The starting design was an 86-residue helical minibinder, modelled with its first helix lying against a diguanylate cyclase from Pseudoalteromonas.

Target sequence, which may cover only part of the protein: MDNYDKILVSSNLIRRHASMKVDYSAPVQVFMWQVLQDSLETLDVSRISVWLLNSDPEKSILECVANTDWGVNDIPKDLPYLTKSDYPRYFEAIEFGAPIIADNAHTDHRTIDFTYTYLKTENIKSMLDTIIFSEGSPIGVVCFEQKANFREWNKDEVYFAELIADCCTYRFMAQKQAKLEDKLVNLVFYDDLTGVYNRRYFFDAIERTISLHVRKSLPLAIGFIDFDNFKSINDTYGHQAGDEVLKGFSKIAQTFLRREDLIFRFGGEEFVIVFQGVNVIEAKNALVRLQSGVKTMLINHGNKALNFTFSAGVVELHKKLSIKDVIKQADKLLYKAKKEGKNRVEY

Starting design: SAERKRRRLIAMVVLLLVMRYYRKALLQGKITREEMNRVMERVAAARPVGLDDPAKREAYKARARELIAEMDGPDGAEARRRIEEL

Modelled complex:
């Protein structure tokens, strides 16, 4: 009832389906529920549910992911399911890929296995099941059920039900595509361990960033960071402890940096920060503040707090210097910082 | 009432065919997300309301014909056939 009040069951069915502003990160179940509630009134049926095949090929299981009897906030934590061992004729019919048009679901050979386990108990007389496909293969069904009285499904009702299954197919495939695109973005631009940008993205982005700042006559500075004694941390506490140090640094740095500043993992223990719109002195001061922040943070490996410092070199970018020359200058400054005591910023 | 239900169902099928056509076009890269949004706004505005009234039924059919004018292939053909049944 509360969810029914939030979803206006009216002539707005097309509007809800037409909205391409659906949040594709939201669970597919919420979308399917909204579609099914709208379809209930259009077809004047008793109940609509969506069932998807489990992705495990050794388990032939259909799970109920949406049901018009559920509220949007009442979706079961343990989803109802069907097994091929219990309902072999139904599963074979789904695998065949044609609609299951069961005017009498108690006697239809595709649905007869449900008669005494489900249909009579629920007072269900007729079923119309339309197939959800992914890449040409059946992956589920939309199940339309009529209680109390038998009904004959006409061709227009079957065609409508097939179009609803196509809508469910589209939503599922769009969500899968969005997840794959996010994974590809992460592989191309981000470091898997720390979540900051990777070395490759630095080189792809830096020339455009330089060109923009030259055009706008804005200062641009780059800080090259190397951890002090990082091998010692790995040797003393193990590889996982070194990974926690890298992750911890990345988290603190993102907290301290401005929105317009960019951070990259350049190597195993090397980071680069691009400071937009600031000179070398301002960038140096920002790195000194970051050094202080690192001293106060808690990086845990087991129950042990890990301590570390970093050295840095800061180079201001000019249009006359190539990025290769900037890196060469940064290496000299880093060497000086480490030679003169570590835990310091040279510029 | 049976005829009212039939008219509502046919009208909804036409609009679902428009949506299927343009979703396919979007997946194939033939239209942009912005173009898809504009199509869907026009679909939403073509609500099948009061189809028992012959004047409203003809108004819906006119709007639906505008939506399907550029649709080729089986979905366009079926949508045109369904509009004439209305």
């Amino acid at each position: 009832m509360d969810n029914y009040d939030k979803i206006l069951v009216s002539s707005n069915l097309i509007r809800r389906h037409a909205s391409m502003k659906v949040d594709y990160s939201a669970p597919v179940q919420v979308f399917m529920w909204q579609v099914l509630q709208d379809s209930l009134e259009t077809l004047d049926v008793s109940r609509i549910s969506v069932w998807l095949l489990n992705s495990d090929p050794e388990k032939s299981i259909l799970e109920c992911v949406a049901n018009t009897d559920w509220g949007v906030n009442d979706i079961p934590k343990d989803l109802p399911y069907l097994t091929k061992s219990d309902y072999p004729r139904y599963f074979e019919a789904i695998e065949f890929g044609a609609p299951i048009i069961a005017d009498n679901a108690h006697t239809d050979h595709r649905t007869i296995d449900f008669t005494y386990t489900y249909l009579k108990t629920e007072n269900i007389k007729s079923m119309l099941d339309t197939i959800i496909f992914s890449e040409g293969s059946p992956i589920g069904v939309v199940c339309f059920e009529q209680k109390a009285n038998f009904r004959e499904w006409n061709k227009d009702e079957v065609y409508f039900a097939e179009l609803i299954a196509d809508c469910c197919t589209y939503r599922f495939m769009a969500q899968k595509q969005a997840k794959l695109e996010d994974k590809l973005v992460n592989l191309v631009f981000y470091d898997d361990l720390t979540g900051v940008y990777n070395r490759r993205y630095f080189f792809d982005a830096i020339e455009r960033t330089i060109s923009l700042h030259v055009r706008k006559s804005l200062p641009l500075a780059i800080g090259f960071i190397d951890f002090d004694n990082f091998k010692s941390i790995n040797d003393t506490y193990g590889h996982q402890a070194g990974d926690e140090v890298l992750k911890g640094f990345s988290k603190i740095a993102q907290t301290f940096l401005r929105r317009e500043d960019l951070i990259f993992r350049f190597g195993g223990e090397e980071f680069v920060i691009v400071f937009q719109g600031v000179n070398v002195i301002e960038a140096k001061n920002a790195l000194v503040r970051l050094q202080s922040g690192v001293k106060t943070m808690l990086i845990n490996h087991g129950n042990k707090a890990l301590n570390f410092t970093f050295s840095a070199g800061v180079v201001e970018l000019h249009k006359k210097l190539s990025i290769k020359d900037v890196i060469k200058q940064a290496d000299k400054l880093l060497y000086k910082a480490k030679k003169e005591g570590k835990n310091r910023v040279e510029y | 009432s049976a005829e009212r239900k039939r008219r509502r169902l046919i009208a909804m099928v036409v609009l679902l065919l428009v949506m299927r056509y343009y979703r396919k076009a979007l997946l194939q890269g033939k239209i942009t997300r912005e173009e898809m949004n504009r199509v869907m706004e026009r679909v939403a505005a073509a609500r099948p309301v009061g189809l028992d009234d012959p004047a409203k039924r003809e108004a819906y059919k006119a709007r639906a014909r505008e939506l399907i004018a550029e649709m080729d292939g089986p979905d366009g053909a079926e949508a045109r056939r369904r509009i004439e049944e209305l």

On the binder's first helix, Leu9, Val13, Leu16 and Leu17 covered a hydrophobic patch formed by target Tyr159, Phe160 and Leu163. Binder Arg20 formed a salt bridge with target Asp166, while Arg23 and Leu27 reached target Tyr170. Other binder residues, including Met12, Met19 and Met40, rested on the target's N-terminal stretch between Leu13 and Ala18. All structures and effects described here were computed, and none was confirmed by experiment.

The first mutant, Leu16→Ile/Leu17→Ile, was predicted to bind far more weakly than the starting design. Leu16 had touched target Ile14, Phe160 and Leu163, and Leu17 target Tyr159 and Leu163, but the mutant could not be placed reliably. Isoleucine is also hydrophobic, yet it branches nearer the backbone and may have fitted this helical surface less well. The effects of the two replacements could not be separated.

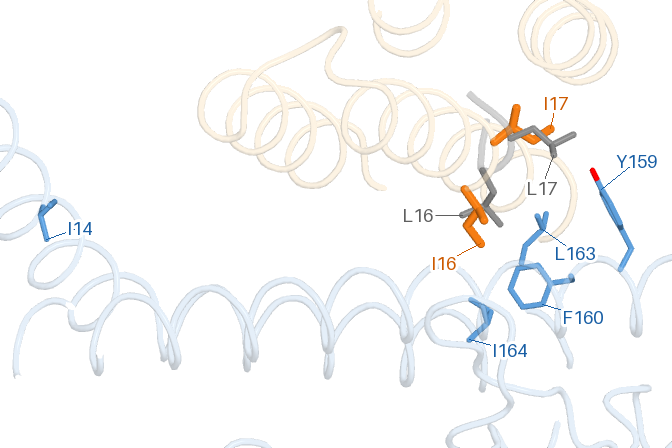
Leu16→Ile/Leu17→Ile, with old side chains in gray, new ones in orange and target residues, including Phe160 and Leu163, in blue. Dashes in these pictures mark polar contacts in a single prediction; only those that persist from model to model count as bonds in the text.

Lys5→Met/Leu27→Gly was predicted to be neutral and was not kept. Lys5 had hydrogen-bonded to the backbone of target Leu43, near the like charge of target Arg151, whereas methionine lay against target Asp44. Glycine gave up the contact with target Tyr170. The binder also shifted, and its Arg33 gained a salt bridge with target Glu181, so gains may have offset losses.

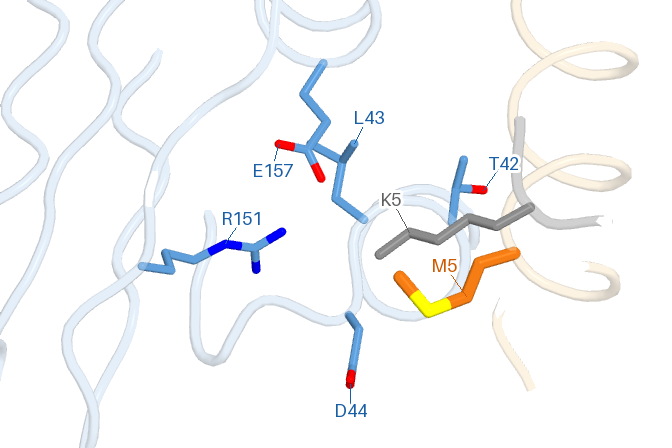
Lys5→Met beside target Leu43, Asp44 and Arg151.

With Leu17→Lys/Arg23→Lys, predicted affinity decreased, and the starting design stayed in place. The original side chains had met target Tyr159, Leu163 and Tyr170, while the mutant had no dependable binding mode. Position 23 kept its charge, so the likelier cause was a new charge against the hydrophobic patch at position 17, although neither replacement was tested alone.

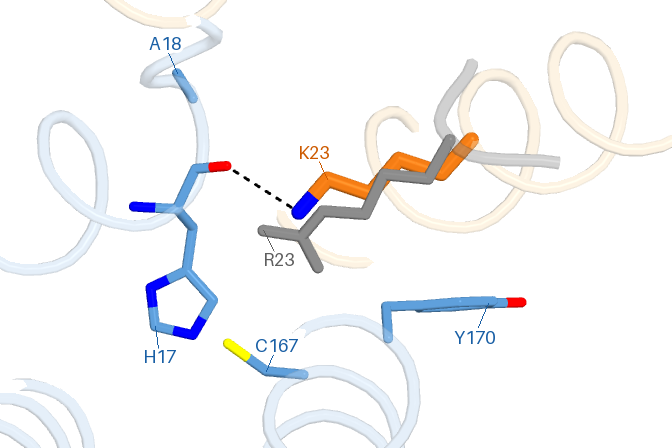
Arg23→Lys near target Cys167 and Tyr170.

Met40→Glu/Val49→Ser was predicted to bind far more tightly and became the best design so far. Met40, on the second helix, had touched target Ala18. Glutamate made no lasting contact, and neither did valine or serine at loop position 49. The binder moved, bringing Lys5 from target Leu43 and Arg151 onto target Asp44, and Met12 onto target Thr42. Releasing the target's N-terminal stretch may have allowed better seating, but the contacts did not establish the cause or the replacement responsible.

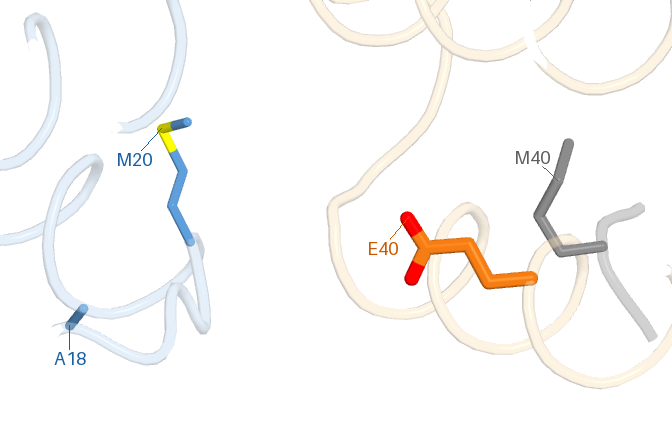
Met40→Glu with target Ala18 and Met20.

On this new background, Leu16→Ile/Leu27→Arg was predicted to be strongly deleterious. Leu16 had nestled among target Phe160, Leu163 and Ile164, and Leu27 had leaned on target Tyr170. No reliable complex emerged for the mutant. Both mutants carrying Ile16 thus fared badly, which suggested a need for leucine's shape there, though a long, charged side chain at position 27 could also have contributed.

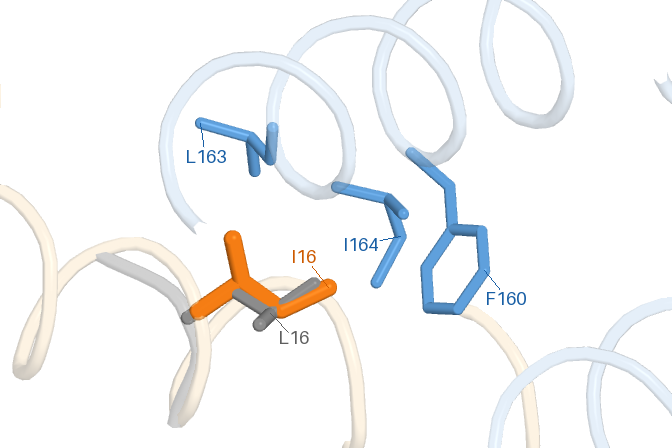
Leu16→Ile, laid onto the earlier design's pose, with target Phe160, Leu163 and Ile164.

Arg8→Tyr/Leu27→His was expected to hurt binding severely. Arg8 had formed a salt bridge with target Glu41 and a hydrogen bond with target Thr42. In the repositioned mutant, tyrosine lay against target Ile7 instead, and histidine lost leucine's contact with target Tyr170. Either ring may have been hard to accommodate in the previous arrangement, so the decline need not have come from the missing salt bridge.

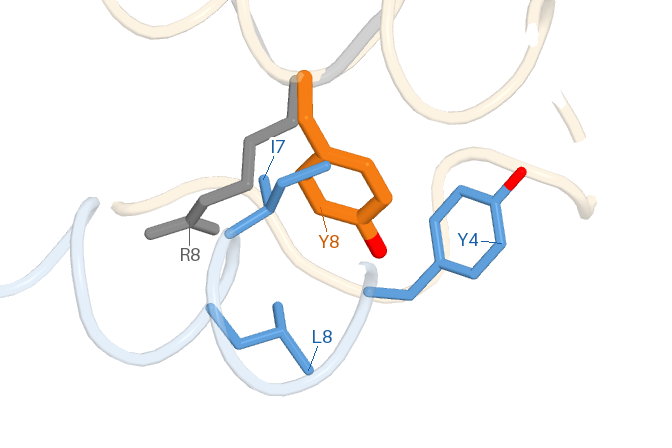
Arg8→Tyr, with the old binder laid onto the new pose, near target Tyr4, Ile7 and Leu8.

The single replacement Met19→Leu increased predicted affinity and was carried forward. In the best design so far, this first-helix methionine had lacked a steady partner, whereas leucine reached target Cys167. Binder Leu27 also gained target Met173 and Ala174, although Lys5 and Leu9 lost contact with target Asp44 and Glu157, respectively. The less flexible leucine may have helped the far end of the helix settle in this particular background.

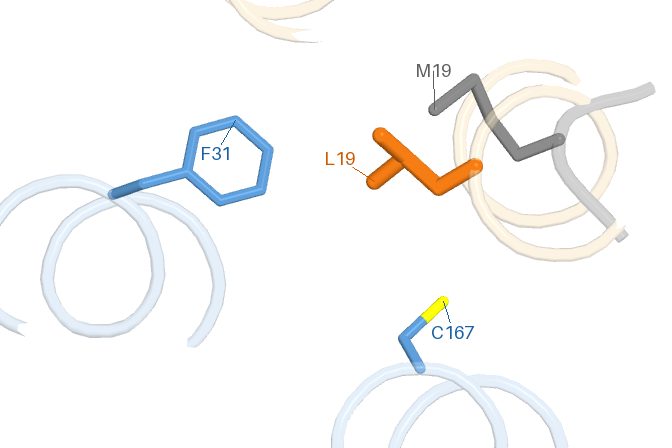
Met19→Leu with target Phe31 and Cys167.

Val13→Ile/Arg23→Leu was predicted to be beneficial, and both replacements were kept. Isoleucine met the same target residues as valine (Tyr159, Phe160 and Leu163) with a little more bulk. Arg23 had hydrogen-bonded to the backbone of target Cys167 and touched target Tyr170, while leucine lay against target Cys167 and Arg171. Elsewhere, binder Arg47 came against target Asp38. Fuller hydrophobic packing and removal of a positive charge near target Arg171 were both plausible explanations, and this mutant could not distinguish them.

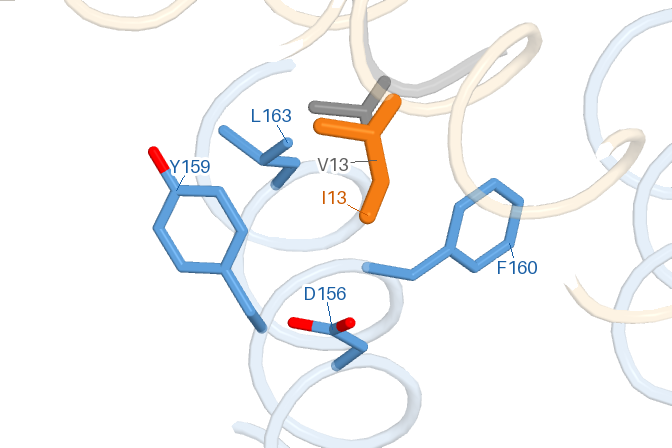
Val13→Ile against target Tyr159, Phe160 and Leu163.

Met12→Ser left predicted affinity about the same, so methionine stayed. Methionine had spanned target Thr42 and Phe160, and serine retained only the latter. Binder Arg8 also lost its hydrogen bond to target Thr42, and Leu9 its contact with that residue. These interactions around the threonine appeared to contribute little.

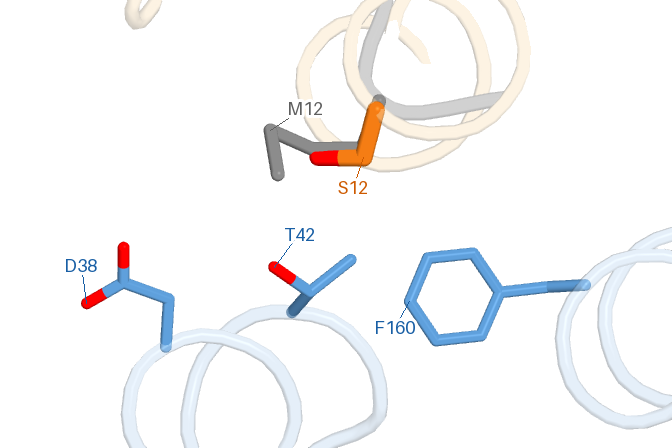
Met12→Ser near target Asp38, Thr42 and Phe160.

Arg47→Lys/Glu78→Ile was expected neither to help nor to hurt and was set aside. Lysine preserved the salt bridge from the binder's loop to target Asp38, suggesting that either positive side chain could serve. On the fourth helix, Glu78 had rested on target Tyr159, which isoleucine only grazed, so the added hydrophobic surface found little to cover.

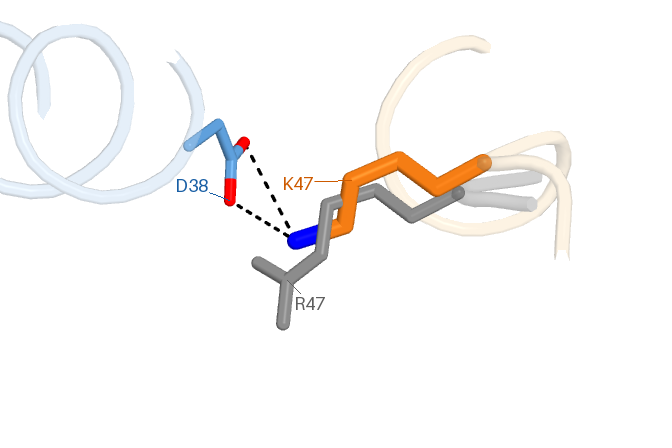
Arg47→Lys beside target Asp38.

Leu17→Trp/Lys24→Glu was predicted to bind more weakly than the best design so far. Tryptophan kept leucine's contact with target Leu163 and added packing and a hydrogen bond with target Tyr159, while glutamate, like lysine, touched target Tyr170. However, binder Arg82 lost its salt bridge with target Asp156, and Leu9 and Leu19 parted from target Glu157 and Phe31, respectively. The large indole may have gained local contacts at the expense of the wider fit, though the charge reversal could also have been responsible.

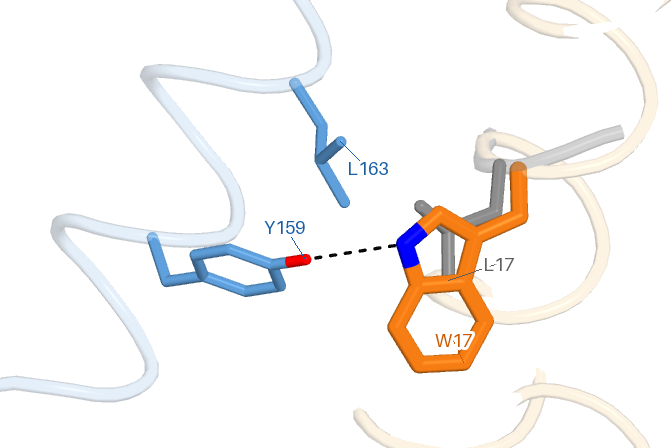
Leu17→Trp with target Tyr159 and Leu163.

Predicted affinity was essentially unchanged by Leu27→Val/Glu40→Tyr, which was not adopted. Valine kept leucine's contacts with target Tyr170, Met173 and Ala174 and added a backbone hydrogen bond to target Gln177. By this stage, Glu40 lay against target Phe31 and formed a salt bridge with target Arg171, and tyrosine retained only the packing. Either that bridge mattered little or new contacts, such as binder Leu26 with target Tyr24, compensated.

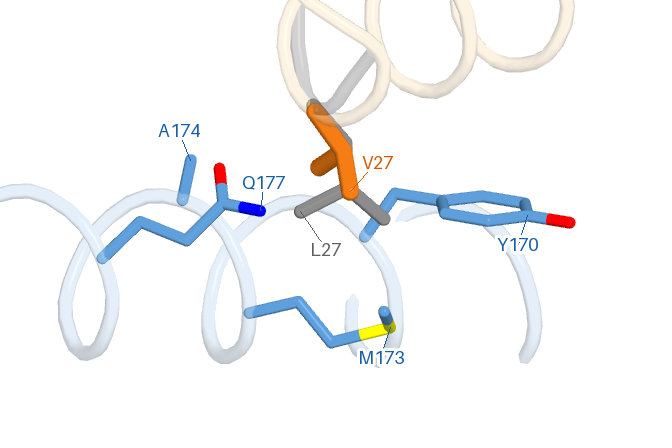
Leu27→Val among target Tyr170, Met173, Ala174 and Gln177.

Lys24→Arg was predicted to be neutral, and lysine was retained. Both long, positive side chains lay along target Tyr170, and arginine added a hydrogen bond to it. Such a bond may bring little when both partners can otherwise bond with water.

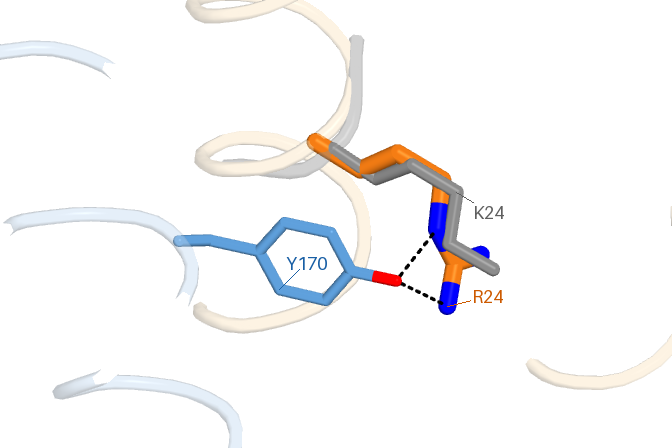
Lys24→Arg beside target Tyr170.

The Lys5→Arg/Leu19→Met mutant was predicted to bind about as tightly as the best design so far and did not displace it. Lys5 had touched target Asp44 and paired with target Glu157, close to the like charge of target Arg151, whereas arginine only brushed the aspartate. Methionine met target Phe31 just as leucine now did. Leucine's earlier advantage may therefore have depended on the background, or its loss may have been masked by the second replacement.

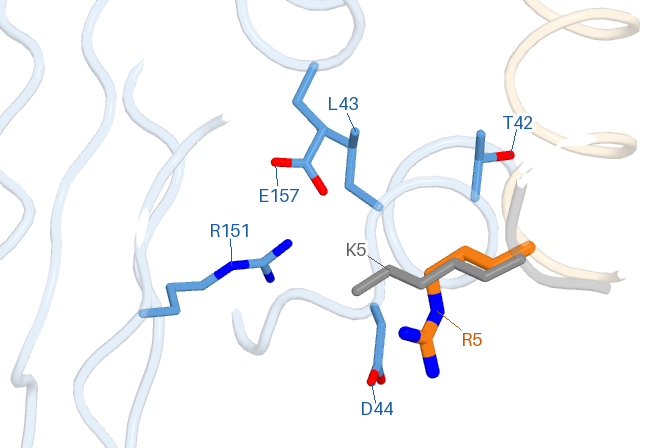
Lys5→Arg near target Asp44, Arg151 and Glu157.

Glu34→Ser was expected to make no real difference and was not kept. Neither side chain at this second-helix position made lasting contact with the target, consistent with a site outside the interface.

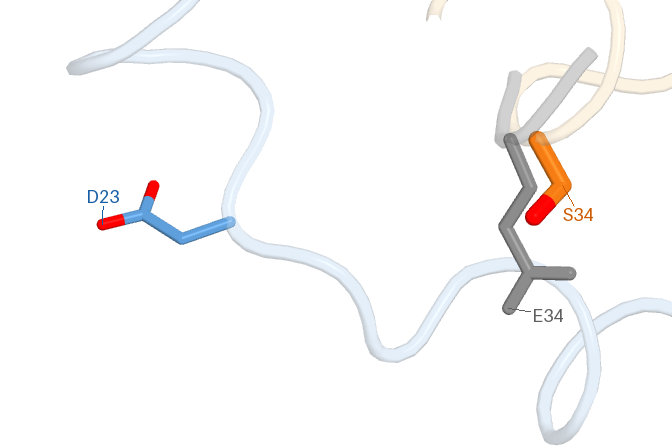
Glu34→Ser, shown with target Asp23.

For Arg8→Thr, predicted affinity held roughly steady, and arginine stayed. The short threonine gave up the salt bridge with target Glu41 and the hydrogen bond with target Thr42, which it scarcely reached. These polar contacts thus appeared dispensable, suggesting that Arg8→Tyr/Leu27→His had suffered from one or both of the side chains it introduced.

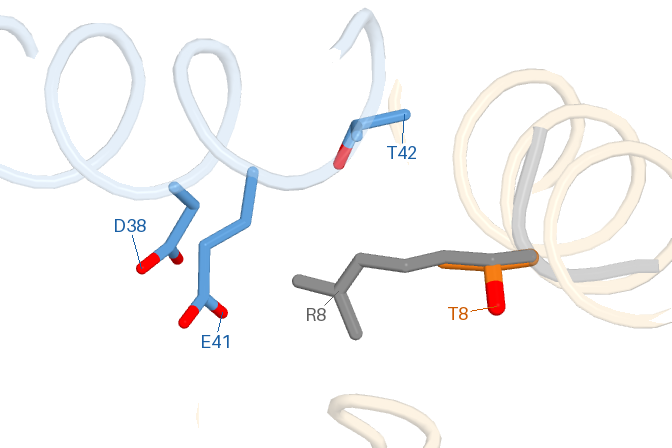
Arg8→Thr near target Asp38, Glu41 and Thr42.

The best design overall carried Val13→Ile/Met19→Leu/Arg23→Leu/Met40→Glu/Val49→Ser. Its interface was modelled with confidence, and it was predicted to bind far more tightly than the starting design.

Final design: SAERKRRRLIAMIVLLLVLRYYLKALLQGKITREEMNRVEERVAAARPSGLDDPAKREAYKARARELIAEMDGPDGAEARRRIEEL

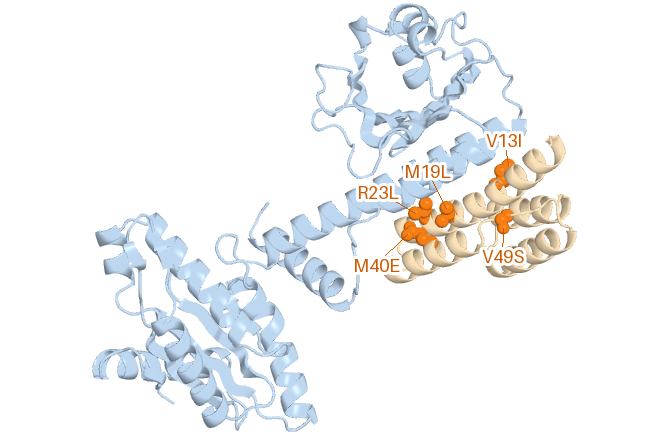
The whole final complex, with the target in pale blue, the binder in pale orange and side chains that differ from the start as orange spheres.

Taken together, the predictions favored a binder helix with a hydrophobic face running along the target from Tyr159 to Ala174. Binder Leu9, Ile13, Leu16 and Leu17 covered the patch around target Phe160 and Leu163. The face continued through leucine or methionine at position 19 against target Phe31, leucine at 23 against target Cys167, and leucine or valine at 27 against target Tyr170, Met173 and Ala174. Away from this helix, the binder's Glu40/Ser49 pair was strongly favored over Met40/Val49.

Charged residues bordered this face. Binder Arg20 and Arg82 paired with target Asp166 and Asp156, though neither was varied, and arginine or lysine at position 47 matched target Asp38. Binder positions 5, 12 and 34 tolerated the replacements tried, as position 8 did threonine, and extra hydrogen bonds brought no evident gain. The predictions argued against isoleucine at binder position 16; β-branched, charged or very large side chains at 17; arginine or histidine at 27; tyrosine at 8; and possibly lysine at 23 or glutamate at 24. Each of these was seen only in double mutants, so the best-supported caution concerned Leu16 and Leu17: every mutant that replaced either was predicted to bind more weakly.